The target was a phage tail assembly protein from Eubacteriales.

Target sequence: MQKIKINGKEYNISFNFGVIKRVTKECNCTTPEMIAKLSEGDLDIISSVLYHGIKPNHPDFEQKEVDALSLVELFASFNTIGQLMNNSMPKADTSKKTPKKKK

Starting minibinder sequence: SRIADAFRVYFQVVFNINMYANGMITLKQSQDFLRRHLKLLQDAEQLFLDIAAGKGKKDLADAKKLNLSKAEAQILADMVRDQGGKVDDVLN

The predicted pose of the binder on its target:
Amino acid sequence: MQKIKINGKEYNISFNFGVIKRVTKECNCTTPEMIAKLSEGDLDIISSVLYHGIKPNHPDFEQKEVDALSLVELFASFNTIGQLMNNSMPKADTSKKTPKKKK
Amino acid sequence: SRIADAFRVYFQVVFNINMYANGMITLKQSQDFLRRHLKLLQDAEQLFLDIAAGKGKKDLADAKKLNLSKAEAQILADMVRDQGGKVDDVLN
């Protein structure tokens, strides 16, 4: 779990299996498609990850707060989302390991 | 708009580096992607620097429509520059 600042307020954001399930269901895609869309900068996927990543930790959080993000906050949020994936997801067990880990 | 393009490129680069760090793509896959986007990222930085300096009538109009101030444009330029350093680390 990481902290993210939206509209000058600090929220807790998570990126776990539950978030992945809600994002993929909302965006009607598979997990690999979600990752590909994130890598392409797809705004619908980014918005979905922010909302579903924050909402469970903050029941009063609403979609309109995501929609009102400034570009600065949006840039910062994706940096935080990337860090969440690195720190919060199950380790290199996520399917693809770097080649130099082969022994 | 050019601002939207810069936004997309920034997110593409940030996410690509994090995919590599998480073992979701290989080093070669990340480097190939980043090489293709390096100039676009540099152009994004320059766009925000131009907006911060009050340059480019169309870009300034687009920034105003997005409620992006000159001060915020400078912050975005700095963030893009920082990301460029991380790209350089992966490429070298």
């Amino acid at each position: 779990m990481q902290k993210i600042k939206i509209n000058g307020k600090e929220y807790n954001i998570s990126f776990n299996f539950g978030v992945i399930k809600r994002v993929t269901k909302e965006c009607n895609c598979t997990t690999p498609e979600m990752i590909a869309k994130l890598s392409e900068g797809d705004l619908d996927i980014i918005s979905s990850v922010l909302y579903h990543g924050i909402k469970p930790n903050h029941p009063d959080f609403e979609q309109k707060e995501v929609d009102a993000l400034s570009l600065v906050e949006l840039f910062a949020s994706f940096n935080t989302i990337g860090q969440l994936m690195n720190n919060s997801m199950p380790k290199a067990d996520t399917s693809k390991k770097t080649p130099k880990k082969k022994k | 708009s050019r601002i939207a393009d810069a936004f997309r490129v920034y997110f593409q680069v940030v996410f690509n580096i994090n995919m590599y760090a998480n073992g979701m793509i290989t080093l070669k896959q990340s480097q190939d992607f980043l090489r293709r986007h390096l100039k676009l990222l540099q152009d994004a930085e320059q766009l925000f620097l131009d907006i911060a300096a009050g340059k480019g009538k169309k870009d300034l109009a687009d920034a105003k429509k997005l409620n992006l101030s000159k001060a915020e444009a400078q912050i975005l330029a700095d963030m893009v520059r920082d990301q460029g350093g991380k790209v350089d680390d992966v490429l070298n």

All structures and binding effects described here were computed, and none was measured.

The first design carried the binder edit Met24Asp, and predicted binding was essentially unchanged. In the loop after helix 1, the methionine had rested against target Met89, whereas the aspartate only grazed target Lys91. The hydrophobic contact apparently mattered little here. The starting sequence remained the template, the best design so far and the basis for further edits.

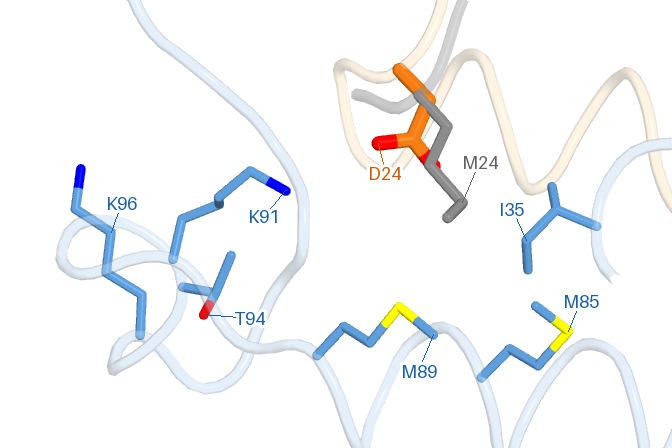
Met24Asp near target Met89 and Lys91, with the old side chain in gray, the new one in orange and target residues in blue. These views use one predicted model apiece and draw its polar contacts as dashes; the description keeps to bonds found in a majority of the models.

With Phe15Gln and Leu76Ala, computed binding went down. Phe15 of helix 1 had met target Leu38, Ser39 and Met85, while Leu76 of helix 4 had covered target Leu71, Val72 and Phe75. The design could not be placed reliably on the target. Loss of nonpolar surface at either site may have been responsible.

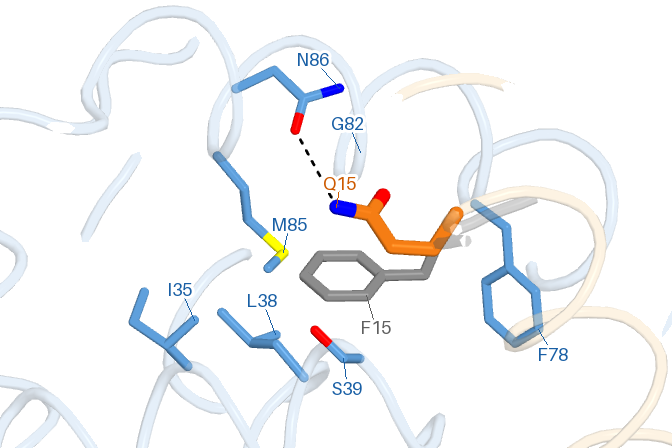
Phe15Gln with target Leu38, Ser39, Phe78 and Met85.

Phe11Tyr and Asn18Gln, both in helix 1, left the modelled interaction about the same. Tyr11 kept the ring's contacts with target Gly41, Ile46 and Phe78 and hydrogen-bonded to the backbone of Leu38. Gln18 bonded to the target backbone at Asn79 and Gln83. The binder shifted, however, and its Phe15 left target Leu38, so the added hydrogen bonds came with no net gain.

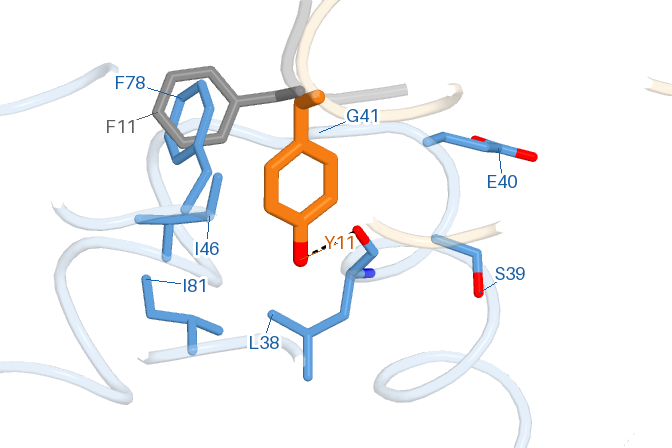
Phe11Tyr with target Leu38, Gly41, Ile46 and Phe78.

A design combining Val14Tyr, Phe15Leu and Gln83Thr was predicted to bind far more weakly. Val14 of helix 1 had lain against target Phe78, and the binder's Gln83, in helix 4, had only brushed target Asn79. No dependable arrangement emerged, so crowding at position 14 and loss of the ring at 15 remained conjectures.

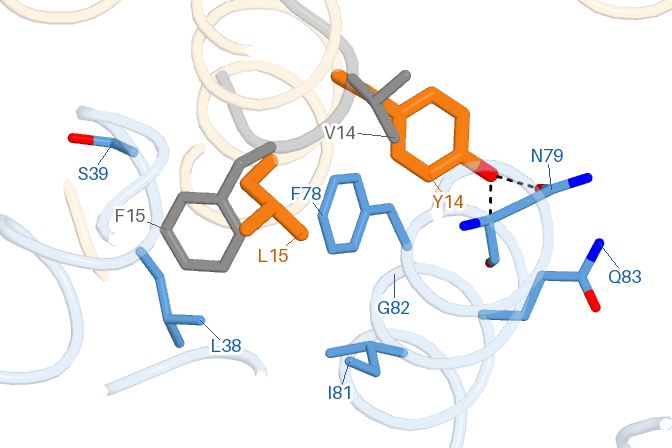
Phe15Leu and Val14Tyr with target Leu38, Ser39 and Phe78.

Met19Asn, Asn22Tyr and Leu76Phe together were computed to be strongly unfavorable. Toward the end of helix 1, Met19 had skimmed target Ser39 and Asn22 had met target Asn86. Bulky rings at positions 22 and 76 may have fitted poorly where the chains already touched, but the modelled complex was too uncertain to show it.

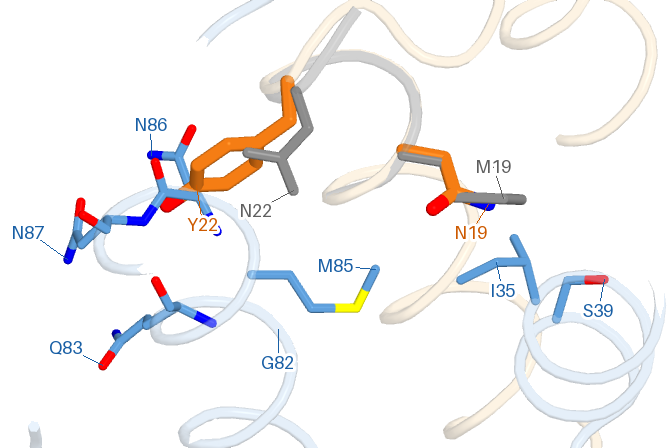
Asn22Tyr and Met19Asn, laid onto the template's pose, with target Ser39, Met85 and Asn86.

Phe11Ala improved predicted binding. The phenylalanine had reached target Gly41, Ile46 and Phe78, whereas the alanine touched only Phe78, and binder Tyr10 gained a hydrogen bond to target Asn79. Since tyrosine at position 11 had brought no benefit, a small side chain probably let helix 1 settle better than a ring did. This design became the template.

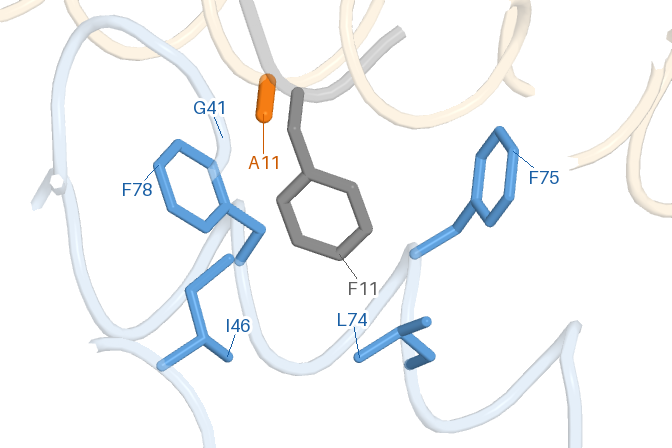
Phe11Ala with target Gly41, Ile46 and Phe78.

After Tyr10His, Gln12Asp and Val14Met, all in helix 1, computed binding went down sharply. Tyr10 had contacted target Phe75 and bonded to Asn79, and Gln12 had lain against target Glu40. The new contacts could not be assigned with confidence. Aspartate may have repelled the target's glutamate, though a shorter ring at 10 or a longer chain at 14 could also have contributed.

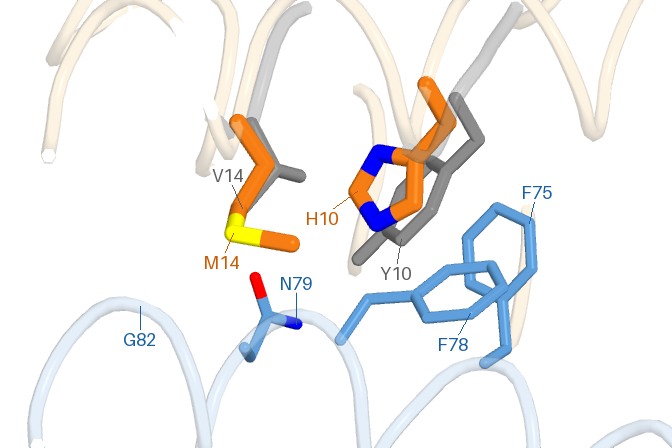
Tyr10His and Val14Met with target Phe75, Phe78 and Asn79.

Met19Leu, Leu27Trp and Phe48Val made the modelled interaction much weaker. Leu19 reached target Ile35 and Met85, where methionine had held no lasting contact. In helix 2, position 27 stayed clear of the target, and Val48 lost the contact that phenylalanine had made with target Phe75. Separating those rings was a plausible cost, although tryptophan might also have disturbed the binder's fold.

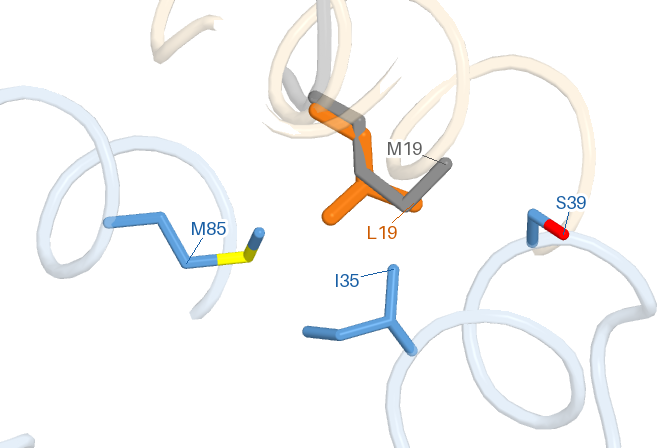
Met19Leu, with the old binder laid onto the new pose, beside target Ile35, Ser39 and Met85.

The design with Phe7Ala and Asn22Gly was predicted to bind far more tightly. Phe7 had contacted target Leu43, Ile46, Leu74, Phe75 and Phe78, of which alanine kept only Phe75. Gly22 used its backbone to hydrogen-bond with target Asn86. The binder shifted, bringing its Ile3 onto target Leu71 and its Phe15 away from target Ser39 and onto Ile46 and Gly82. Less bulk at both ends of helix 1 may have allowed better seating, but neither edit was tested alone. Both entered the template.

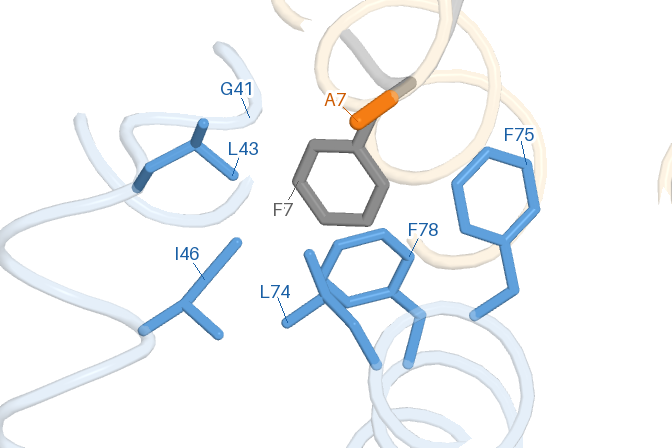
Phe7Ala with target Leu43, Ile46, Leu74, Phe75 and Phe78.

Ala7Leu with Val14Lys greatly reduced predicted binding. Leu7 spread beyond target Phe75 to Leu43, Leu74 and Phe78, while binder Ile3 lost target Leu71. Lys14 lay along target Phe78 and Asn79. Renewed bulk at position 7 may have propped the helix away, and a charge at 14 may have been costly to shield from water.

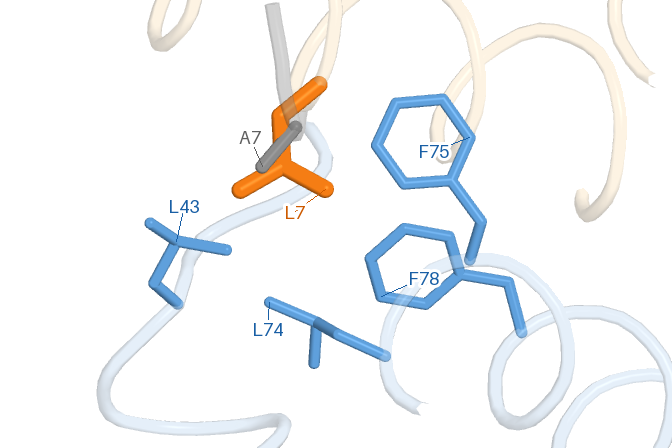
Ala7Leu with target Leu43, Leu74, Phe75 and Phe78.

For Ala21Lys, computed binding held roughly steady. Alanine and lysine alike made only glancing contact with target Asn86, which suggested that this site near the end of helix 1 had room for a long, charged side chain. The edit was not kept.

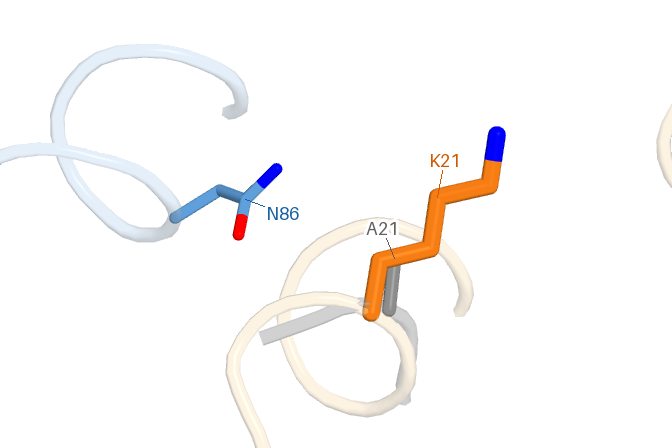
Ala21Lys with target Asn86.

Ala6Leu, Ala11Val and Met19His, all in helix 1, were computed to be highly unfavorable. Leu6 found no stable partner, Val11 added target Gly41 to its contact with Phe78, and His19 only skimmed target Met85, where methionine had been seated. Binder Phe15 slipped from target Ile46 toward Ser39, and binder Ile3 and Leu66 lost target Leu71. This was consistent with limited room at position 11, although valine's share could not be separated.

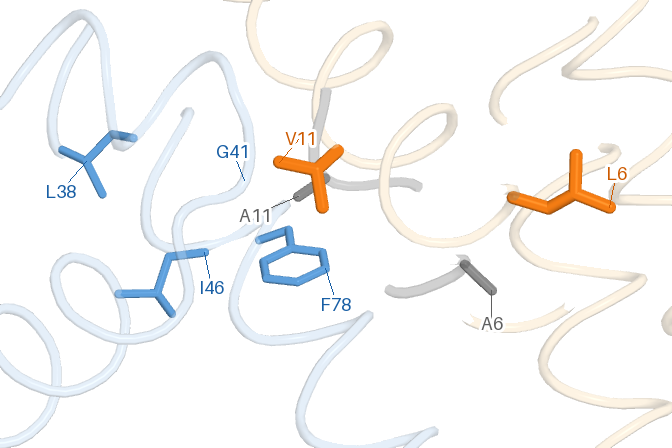
Ala11Val and Ala6Leu with target Leu38, Gly41, Ile46 and Phe78.

Gln12Val left predicted binding about unchanged. Valine leaned on target Glu40 as glutamine had, and binder Val14 lost contact with target Phe78 at no evident cost. Position 12 did not appear to need a polar side chain, but the template retained glutamine.

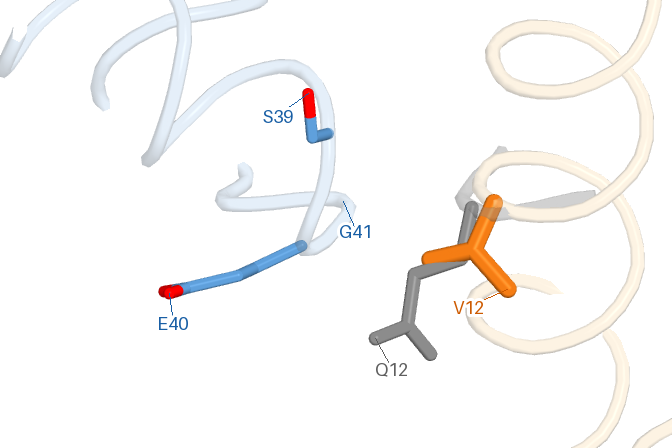
Gln12Val with target Ser39, Glu40 and Gly41.

With Ala4Met, Arg8Tyr and Ala21His in helix 1, the modelled interaction got stronger. Tyr8 took over the arginine's contacts with target Gly41 and Leu43. Met4 lightly touched target Leu43 and Leu71, and His21 stayed at the fringe by target Asn86. Binder Phe15 regained target Ser39, while Ile3 and Val14 drew back from target Leu71 and Phe78, respectively. An aromatic ring may have suited the nonpolar patch better than arginine, but the contacts singled out no edit. All three passed into the template.

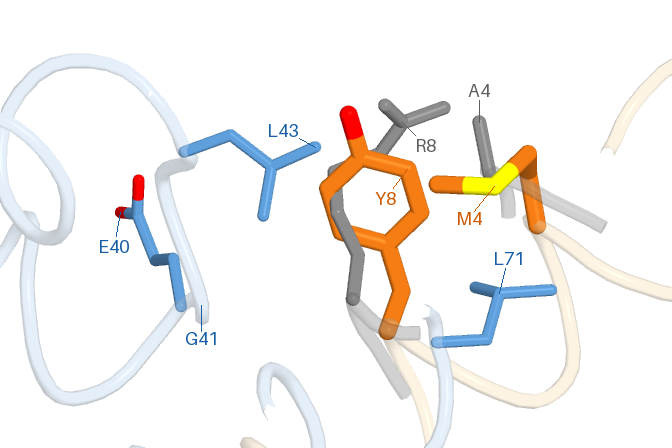
Arg8Tyr and Ala4Met with target Glu40, Gly41, Leu43 and Leu71.

Ile51Leu and Leu76Ile were computed to be about neutral. Position 51 in helix 2 remained off the interface, and Ile76 covered target Leu71, Val72 and Phe75 just as leucine had. Target Leu71 exchanged binder Leu66 for Phe48 as a partner. Either aliphatic isomer seemed to serve this hydrophobic patch, and the template stood.

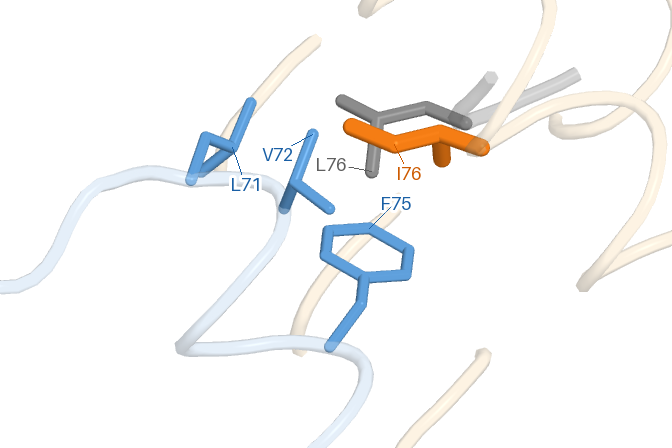
Leu76Ile with target Leu71, Val72 and Phe75.

When Ala7Glu was paired with Val14His, computed binding went down steeply. Glu7 lay among target Leu43, Leu74, Phe75 and Phe78. His14 hydrogen-bonded to the target backbone at Phe78 and Asn79, but binder Tyr8, Tyr10 and Phe15 lost their packing against target Leu43, Asn79 and Ile46, respectively. Burying a carboxylate among hydrophobic residues, together with those losses, probably outweighed the new bonds.

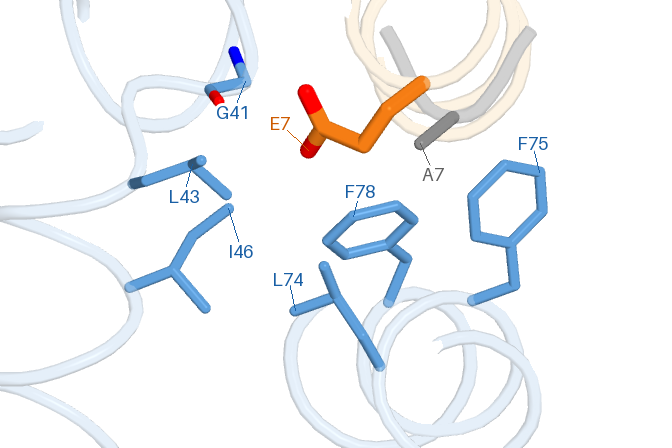
Ala7Glu with target Leu43, Leu74, Phe75 and Phe78.

A design bearing Gln12Val, Phe48Tyr and Leu68Arg was predicted to bind much more weakly. Val12 lacked glutamine's hydrogen bond to the backbone of target Glu40, and Tyr48 no longer held target Phe75. Target Leu71 lost both loop residue 68 and helix 3 residue Leu66 of the binder. Because Gln12Val alone had been neutral in an earlier template, the more polar side chains at 48 and 68 were the likelier cause.

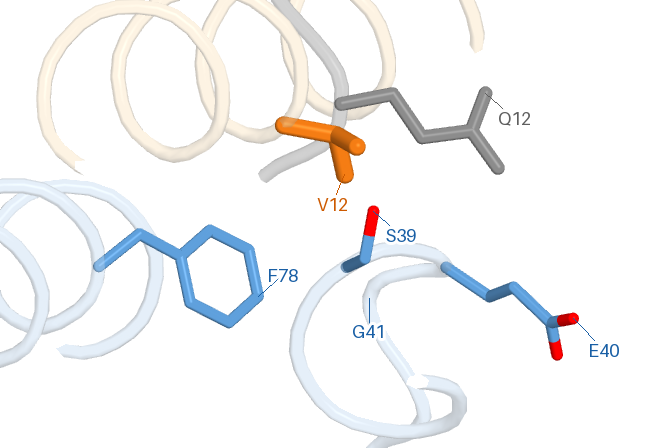
Gln12Val with target Ser39, Glu40, Gly41 and Phe78.

With Tyr10Lys, Met24Ile and Leu68Trp, predicted binding was greatly reduced. Lys10 still met target Phe75 and Phe78 and bonded to Asn79, and Trp68 still touched target Leu71. Ile24 scarcely reached target Met89, whereas methionine had engaged both Ile35 and Met89. Binder Met19, Leu66 and Glu72 also lost target Met85, Leu71 and Val72, respectively, suggesting a broad loosening that could not be traced to one edit.

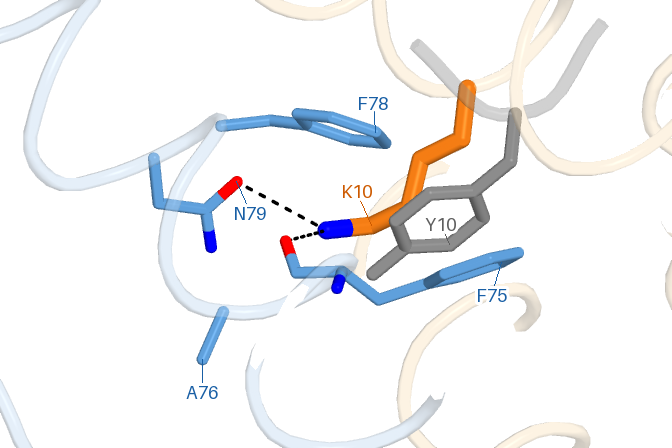
Tyr10Lys with target Phe75, Ala76, Phe78 and Asn79.

The best design overall carried Ala4Met, Phe7Ala, Arg8Tyr, Phe11Ala, Ala21His and Asn22Gly. It was predicted to bind far more tightly than the starting sequence, through a confidently modelled interface.

Final minibinder sequence: SRIMDAAYVYAQVVFNINMYHGGMITLKQSQDFLRRHLKLLQDAEQLFLDIAAGKGKKDLADAKKLNLSKAEAQILADMVRDQGGKVDDVLN

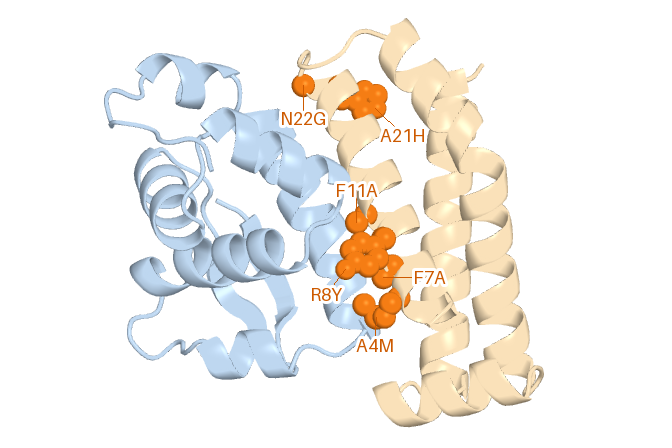
The whole final complex, with the target in pale blue, the binder in pale orange and side chains that differ from the start as orange spheres.

The predictions favored a binder whose helix 1 presented small side chains to the target's aromatic rings, with alanine at 7 against Phe75 and at 11 against Phe78. Only the benefit at 11 was isolated. Larger binder residues surrounded these alanines: Tyr8 on target Gly41 and Leu43, Tyr10 on target Phe75, Phe78 and Asn79, and Phe15 among target Leu38, Ile46, Phe78, Ile81 and Met85. Farther along, the favored design set Met19 and Met24 against target Met85 and Met89, with the backbone of Gly22 bonded to target Asn86. Positions 12 and 21 tolerated some variety.

At the target patch formed by Leu71, Val72 and Phe75, the predictions favored mainly hydrophobic partners, including phenylalanine at 48, leucine at 68 and leucine or isoleucine at 76. With the caution that these edits came in combinations, they argued against bulk or charge at 7, larger residues at 11 and 14, replacement of Tyr10 or Phe15, and polar groups at 48 and 68. Side chains sized to the target's surface appeared to matter more than added contacts or hydrogen bonds.